Binder design against ribosomal protein uL22

The target is uL22, a protein of the large ribosomal subunit, from Myxococcota.

Target sequence: MQARALVRGISMSPRKMRVVANLVRNKSVEHAVGLLDLMPKKAAGIISKAIKSAAANAEERSGGDASIDQLRIHTIAVDGGSIAKRWMPRSMGRANRINHRTSHLTVVVTDDE

The starting design is a 71-residue minibinder: QLAALFRELGEEGSRELIRQMIRVRRVFRRDEEDDDYDEISEEEERAIDAAVEEHWQLVAAGRVDAFLASL

This is the structural model for those sequences.
């Protein structure tokens, strides 16, 4: 049995998201959340919340039979969205540009084997 | 509990987890406005390898709290 959480439009660069996602790849949900909770970074909080959402979806699909300590991360993937340019001011020698990089995060958890 | 995870991973697995945690630290050391990210060069990877050994000594000695403080 698998359950999924999708988070779109994350205001965090894909590189920062991926380095944290790699930390928890192939770990149990319990270990992954424990690791991420030790990290005072926004990316860690976002990924932890997505894992918890996927775990809640798994509990719901199983009718309450699947508990967090039985779940493992099957898939965690970060895709880069388009770079959202907020504006193009014609500044006089200093660009006040913001490359608003977005990320899409997919978390799949499983209770099997 | 992180100490239990290190025990489950064994030495090789623990070194890999430590490596990944050090990589996170280095990427985020450049902070929120830093977008320069094709930068984990082979030279930096070697520096990360050296740091892994140092941090593994803390974990192997049961000093997981000291390891976390050093990150």
């Amino acid at each position: 049995m698998q359950a999924r959480a999708l988070v779109r439009g994350i205001s965090m660069s894909p590189r920062k998201m991926r380095v944290v996602a790699n930390l928890v790849r192939n770990k149990s949900v319990e270990h992954a959340v424990g690791l991420l909770d030790l990290m005072p970074k926004k990316a860690a909080g976002i990924i932890s919340k997505a894992i918890k959402s996927a775990a809640a979806n798994a509990e719901e699909r199983s009718g309450g039979d699947a508990s967090i300590d039985q779940l493992r991360i099957h898939t965690i993937a970060v895709d880069g969205g388009s770079i959202a340019k907020r504006w193009m001011p014609r500044s006089m020698g200093r660009a006040n540009r913001i490359n608003h990089r977005t990320s899409h995060l997919t978390v799949v958890v499983t209770d099997d084997e | 509990q992180l100490a239990a995870l290190f025990r489950e991973l064994g030495e090789e697995g623990s070194r890999e987890l430590i490596r990944q945690m050090i990589r996170v630290r280095r990427v985020f050391r450049r902070d929120e406005e830093d977008d320069d990210y094709d930068e984990i060069s082979e030279e930096e990877e070697r520096a990360i390898d050296a740091a892994v050994e140092e941090h593994w000594q803390l974990v192997a000695a049961g000093r997981v709290d000291a390891f976390l403080a050093s990150l």

The target's site combines a hydrophobic patch (Val19, Val20, Leu23, Leu35, Met39) with a basic edge (Arg15, Lys16, Lys41). The binder's first two helices cover the patch, and the following loop runs along the edge. All structures and outcomes described here are computed, not measured. Each round is compared with the parent, the best design up to that point.

Round 1. Serine 70 to alanine alters a residue in the binder's fourth helix that has no stable target contact. Predicted affinity is essentially unchanged. Alanine makes no contact either, and the parent stays.

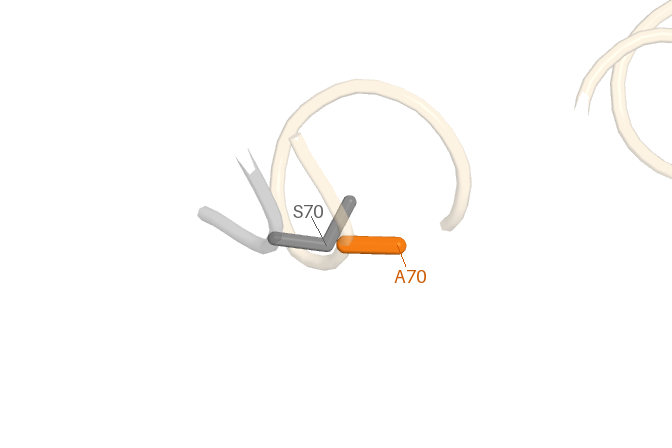
Serine 70 to alanine, with no target residue near enough to draw; close-ups show old side chains gray, new ones orange and target residues blue. Each close-up shows one of several predicted models, with close polar atoms joined by dashes; a bond that most other predictions lack is treated as absent in the text.

Round 2. Arginine 25 to methionine replaces a second-helix residue with no lasting hold on the target. The variant is a better predicted binder and becomes the parent. Met25 packs against the target's Lys41, while the pose shifts and binder Phe28 and Asp35 lose touch with target Val19 and Arg101, respectively. A neutral, flexible chain probably suits the neighbourhood of a lysine better than another positive charge.

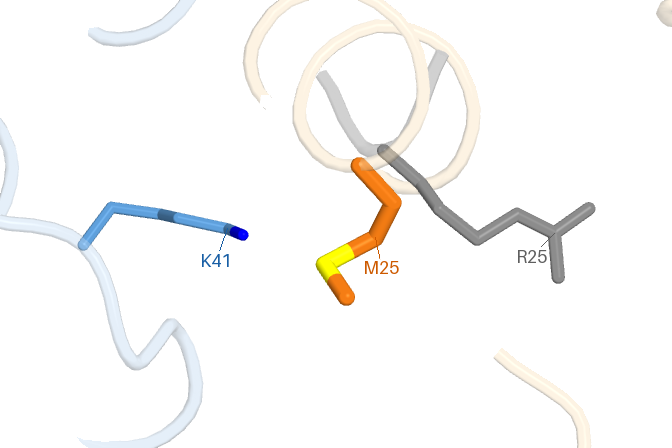
Arginine 25 to methionine, with target Lys41.

Round 3. Phenylalanine 28 to aspartate removes a loop aromatic that lies against the target's Met12, Lys16, Val20, Lys41 and Ala43. Predicted affinity rises sharply, and the substitution is carried forward. Asp28 forms salt bridges with Lys16 and Lys41. The pose shifts again: binder Met25 trades its packing on Lys41 for a backbone hydrogen bond, and binder Val27 gains packing on Lys41 and a backbone hydrogen bond to target Arg15. Pairing with the lysines appears to be worth more than the ring's broad contact.

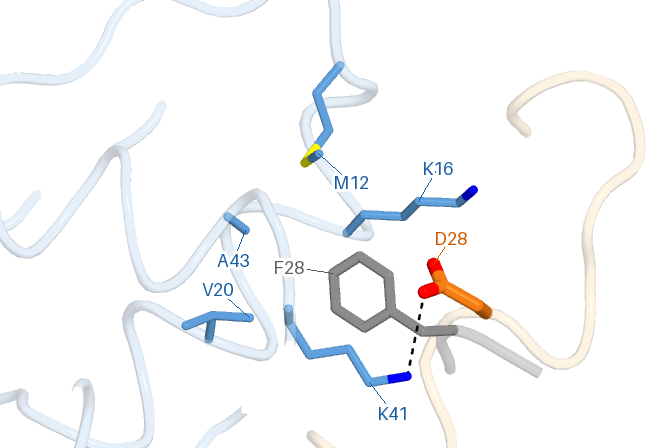
Phenylalanine 28 to aspartate, with target Met12, Lys16, Val20, Lys41 and Ala43.

Round 4. Valine 24 to alanine shortens a second-helix side chain seated on the target's Val19, Val20, Leu23 and Met39. The modelled interface deteriorates greatly, so valine stays. Alanine only grazes those residues. Despite some new contacts elsewhere, binder Leu5 and Leu17 leave target Leu35, and binder Gln20 leaves Leu23, suggesting that the valine seats both helices.

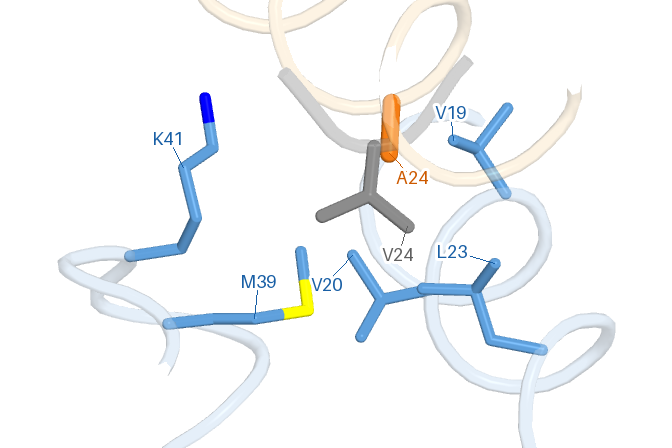
Valine 24 to alanine, with target Val19, Val20, Leu23, Met39 and Lys41.

Round 5. Tyrosine 37 to lysine changes a loop residue that has no persistent target contact in the parent. The variant ranks about the same and is not kept. Lys37 brushes the target's Arg15, as binder Arg30 comes to pack on that arginine, with no evident net effect.

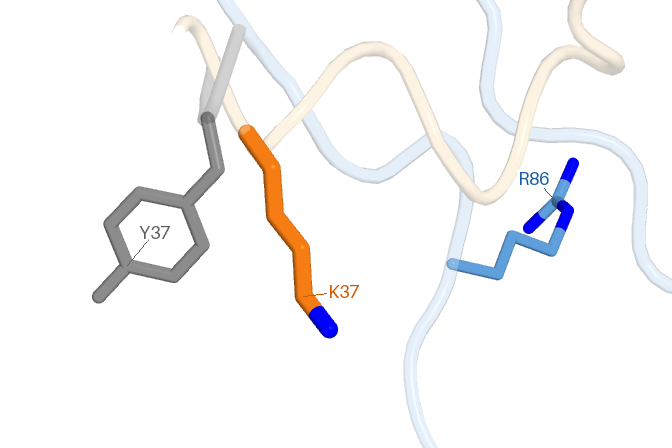
Tyrosine 37 to lysine, with target Arg86.

Round 6. Leucine 71 to phenylalanine enlarges the binder's C-terminal residue, which just reaches the target's Met39. This is predicted to diminish binding, and leucine stays. The ring finds no stable contact. Binder Asp38 gains a salt bridge with target Arg15, but Val27 loses its hydrogen bond there, so the cost may be indirect.

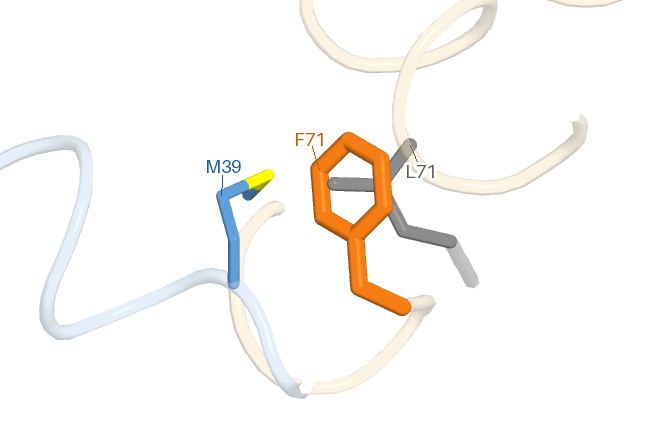
Leucine 71 to phenylalanine, with target Met39.

Round 7. Arginine 23 to tyrosine replaces a second-helix residue in light contact with the target's Val19. The result is a much poorer predicted binder and is dropped. Tyrosine touches Val19 just as lightly, and the hydrogen bond between binder Val27 and target Arg15 disappears. The contacts do not explain so large a loss.

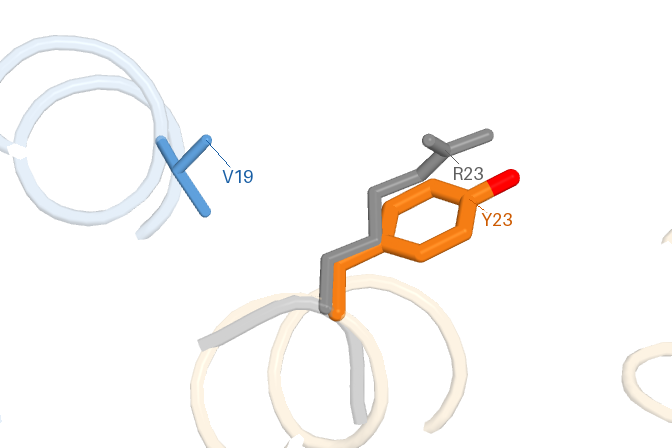
Arginine 23 to tyrosine, with target Val19.

Round 8. This round combines glutamine 20 to methionine, aspartate 28 to asparagine, glutamate 33 to lysine and aspartate 36 to glutamate. In the parent, Gln20 packs on target Leu23 and Asp28 pairs with Lys16 and Lys41, while Glu33 and Asp36 skim target Lys85 and Ser82, respectively. Predicted affinity falls, and the parent stands. Met20 still rests on Leu23, Lys33 has no stable partner, and Glu36 gains a salt bridge with target Arg101 and a backbone hydrogen bond to Arg15. Asn28 merely packs on Lys16, and Val27 loses its hydrogen bond. The missing charge at 28 is a plausible cause, though it is not isolated here.

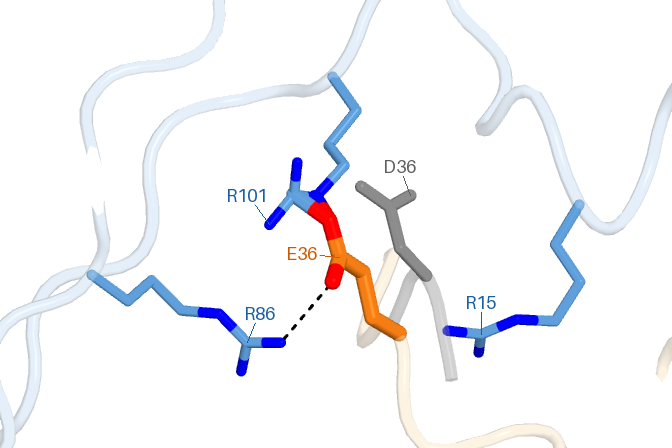
Aspartate 36 to glutamate, with the old binder laid onto the new pose and target Arg15, Arg86 and Arg101.

Round 9. Valine 24 to glycine removes the side chain that covers the target's Val19, Val20, Leu23 and Met39. The design ranks far worse and is set aside. No reliable bound arrangement emerges. As with alanine, the patch is presumably left underfilled, and glycine may also loosen the helix.

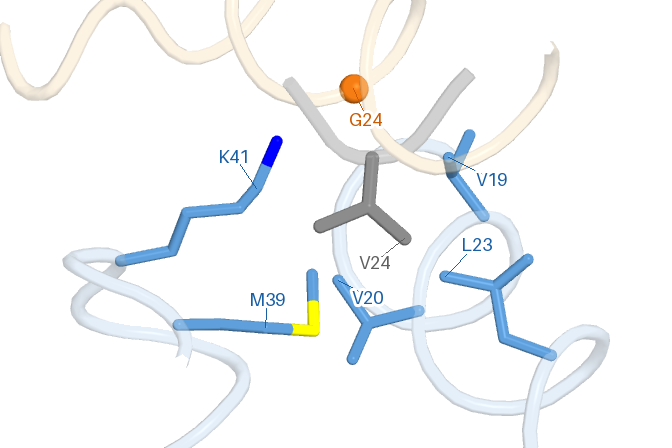
Valine 24 to glycine, with target Val19, Val20, Leu23, Met39 and Lys41.

Round 10. Aspartate 28 to glycine takes away the carboxylate paired with the target's Lys16 and Lys41. The modelled interface deteriorates, and aspartate is retained. Glycine hardly reaches Lys41, the pose moves, and binder Val27 loses its hold on Arg15 and Lys41. This single substitution supports the inference that negative charge at 28 anchors the loop.

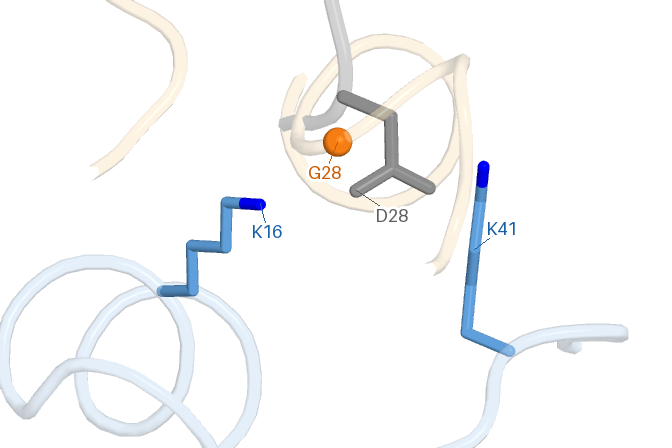
Aspartate 28 to glycine, with target Lys16 and Lys41.

Round 11. Glutamate 32 to aspartate and aspartate 34 to asparagine, both in the loop, come with glutamine replacing glutamate 45 in the third helix and serine 70 to alanine. Of the old residues, only Asp34 touches the target, faintly, at Arg15. The combination is predicted to boost binding and becomes the parent. Asp32 forms salt bridges with target Arg15 and Lys16 and packs on the latter, while binder Arg30 settles against Arg15. The other new residues make no stable contact. The shorter acid at 32 is a likely contributor, but it is not tested alone.

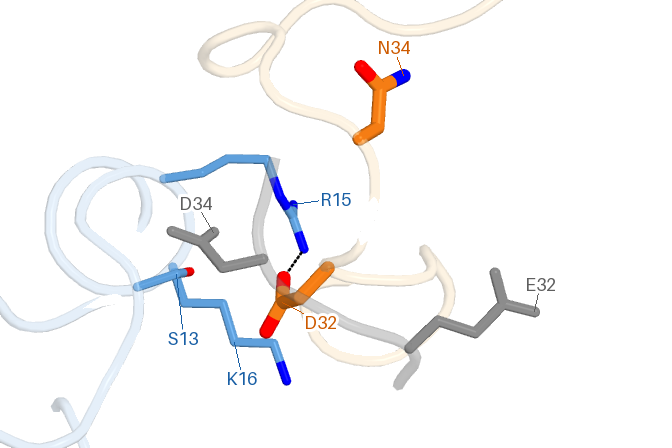
Glutamate 32 to aspartate and aspartate 34 to asparagine, with the old binder laid onto the new pose and target Ser13, Arg15 and Lys16.

Round 12. Glutamate 8 to phenylalanine changes a first-helix residue that grazes the target's His31. Predicted affinity falls steeply, so the parent stays. The ring packs on His31, and binder Leu2, Met21 and Met25 gain packing too, but Val27 loses its contacts with target Arg15, Lys16 and Lys41. Extra packing at one end of the site may pull the binder off the basic edge.

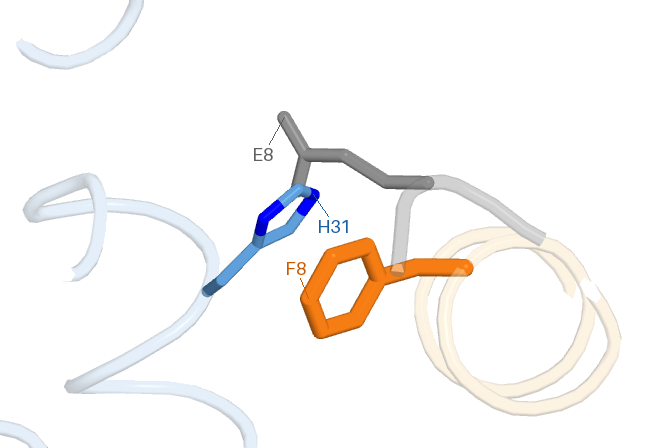
Glutamate 8 to phenylalanine, with the old binder laid onto the new pose and target His31.

Round 13. Aspartate 38 to glutamate lengthens a loop acid in slight contact with the target's Arg15 and Val19. Predicted binding holds level, and the parent is unchanged. Glu38 only brushes target Arg18, apparently exchanging one marginal contact for another.

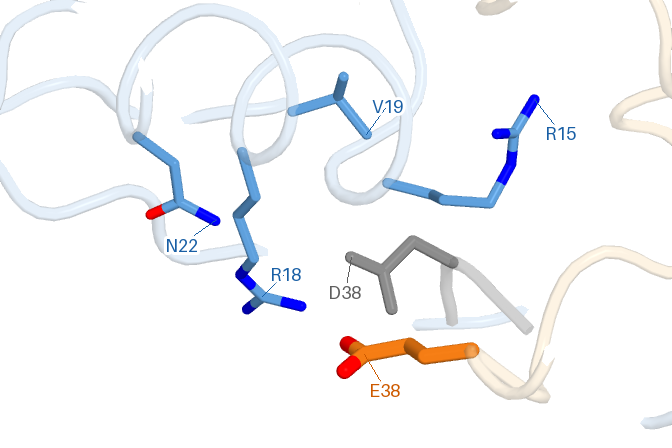
Aspartate 38 to glutamate, with target Arg15, Arg18, Val19 and Asn22.

Round 14. The substitutions are glutamate 12 to proline, glutamine 20 to methionine, methionine 25 to tryptophan and tyrosine 37 to aspartate. Glu12 has no stable contact, Gln20 rests on target Leu23, and Tyr37 skims Arg15. Met25 packs on target Met39 and Pro40 and has a backbone hydrogen bond to Lys41. This is a far poorer predicted binder and is not kept. Pro12 and Asp37 add no contact, Met20 also reaches target Asn22, and Trp25 packs on Met39, Pro40 and Lys41 without the hydrogen bond. Binder Leu5 and Leu17 leave Leu35, and Val27 loses its bond to Arg15. Tryptophan's bulk or proline's strain on the second helix could be responsible.

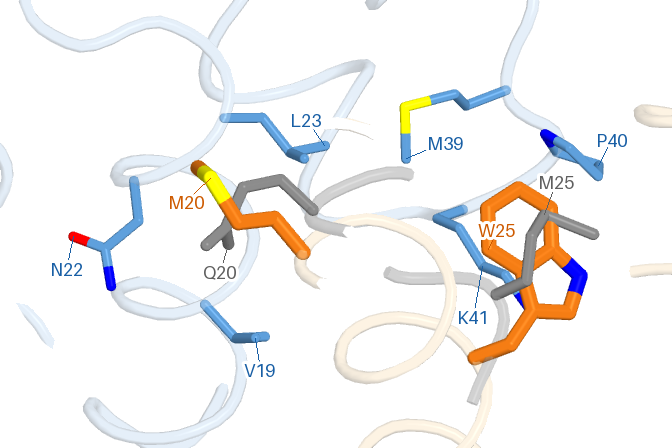
Methionine 25 to tryptophan and glutamine 20 to methionine, with target Val19, Asn22, Leu23, Met39, Pro40 and Lys41.

Round 15. Tyrosine 37 to aspartate, now alone, replaces the ring that skims the target's Arg15. Predicted affinity scarcely moves, and tyrosine stays. Asp37 has no stable contact, and binder Arg30 comes off Arg15. Position 37 seems tolerant of either charge, which points to the other substitutions for the loss in round 14.

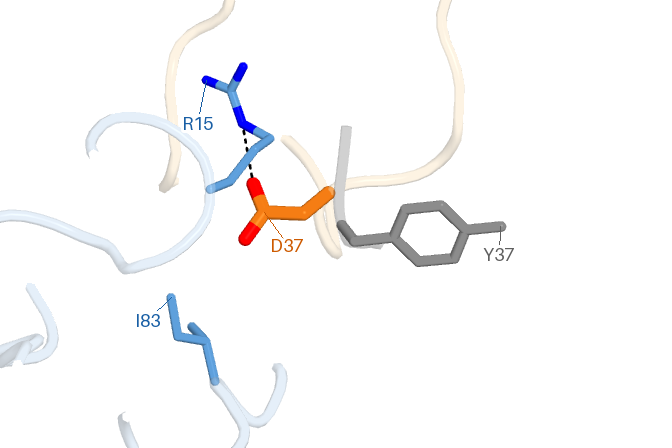
Tyrosine 37 to aspartate, with the old binder laid onto the new pose and target Arg15 and Ile83.

Round 16. Glutamate 12 to alanine trims a second-helix residue without a lasting target contact. It ranks alongside the parent, which stays. Alanine makes no contact either, so the acid seems dispensable, though this does not clear proline at that position.

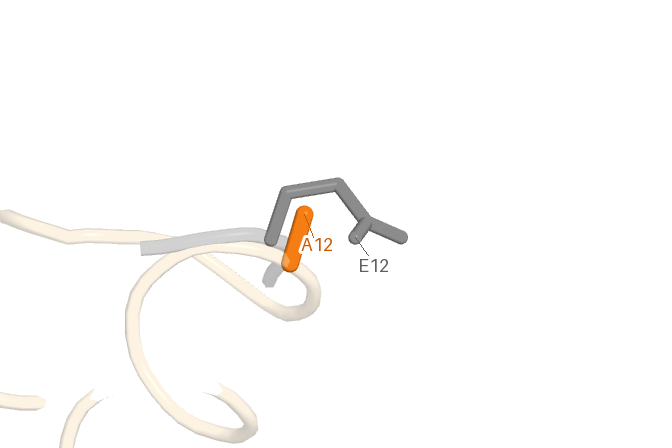
Glutamate 12 to alanine, with no target residue near enough to draw.

The best design overall comes from round 11 and carries Met25, Asp28, Asp32, Asn34, Gln45 and Ala70. It is a far better predicted binder than the start, with a confidently modelled interface.

Final sequence: QLAALFRELGEEGSRELIRQMIRVMRVDRRDDENDDYDEISEEEQRAIDAAVEEHWQLVAAGRVDAFLAAL

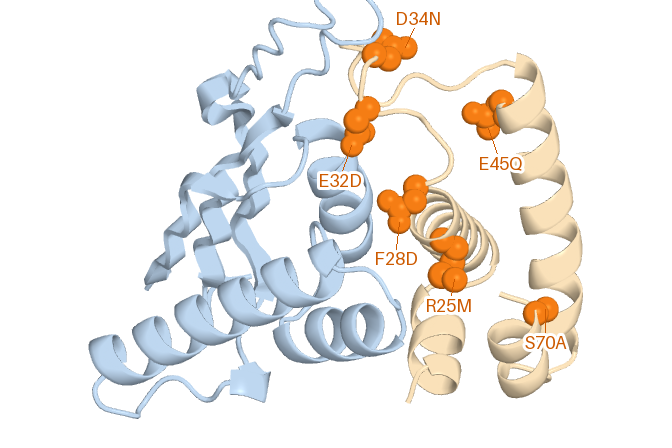
The final complex, with the target pale blue, the binder pale orange and side chains that differ from the start as orange spheres.

The predictions favor a binder that fills the hydrophobic patch and brings acids to the basic edge. Binder position 24 needs a nonpolar side chain with valine's reach, supported by Leu5, Leu17 and Met21 on target Leu35 and Gln20 on Leu23. Methionine suits position 25, over target Met39 and Pro40. Position 28 favors aspartate between target Lys16 and Lys41, and Asp32 probably helps by pairing with Arg15 and Lys16. The backbone hydrogen bond from binder Val27 to target Arg15 is worth preserving, since its loss accompanies most of the poorer predictions. The changes to avoid are shrinking position 24, removing the charge at 28, restoring arginine at 25, and introducing aromatics at 8, 23 or 71.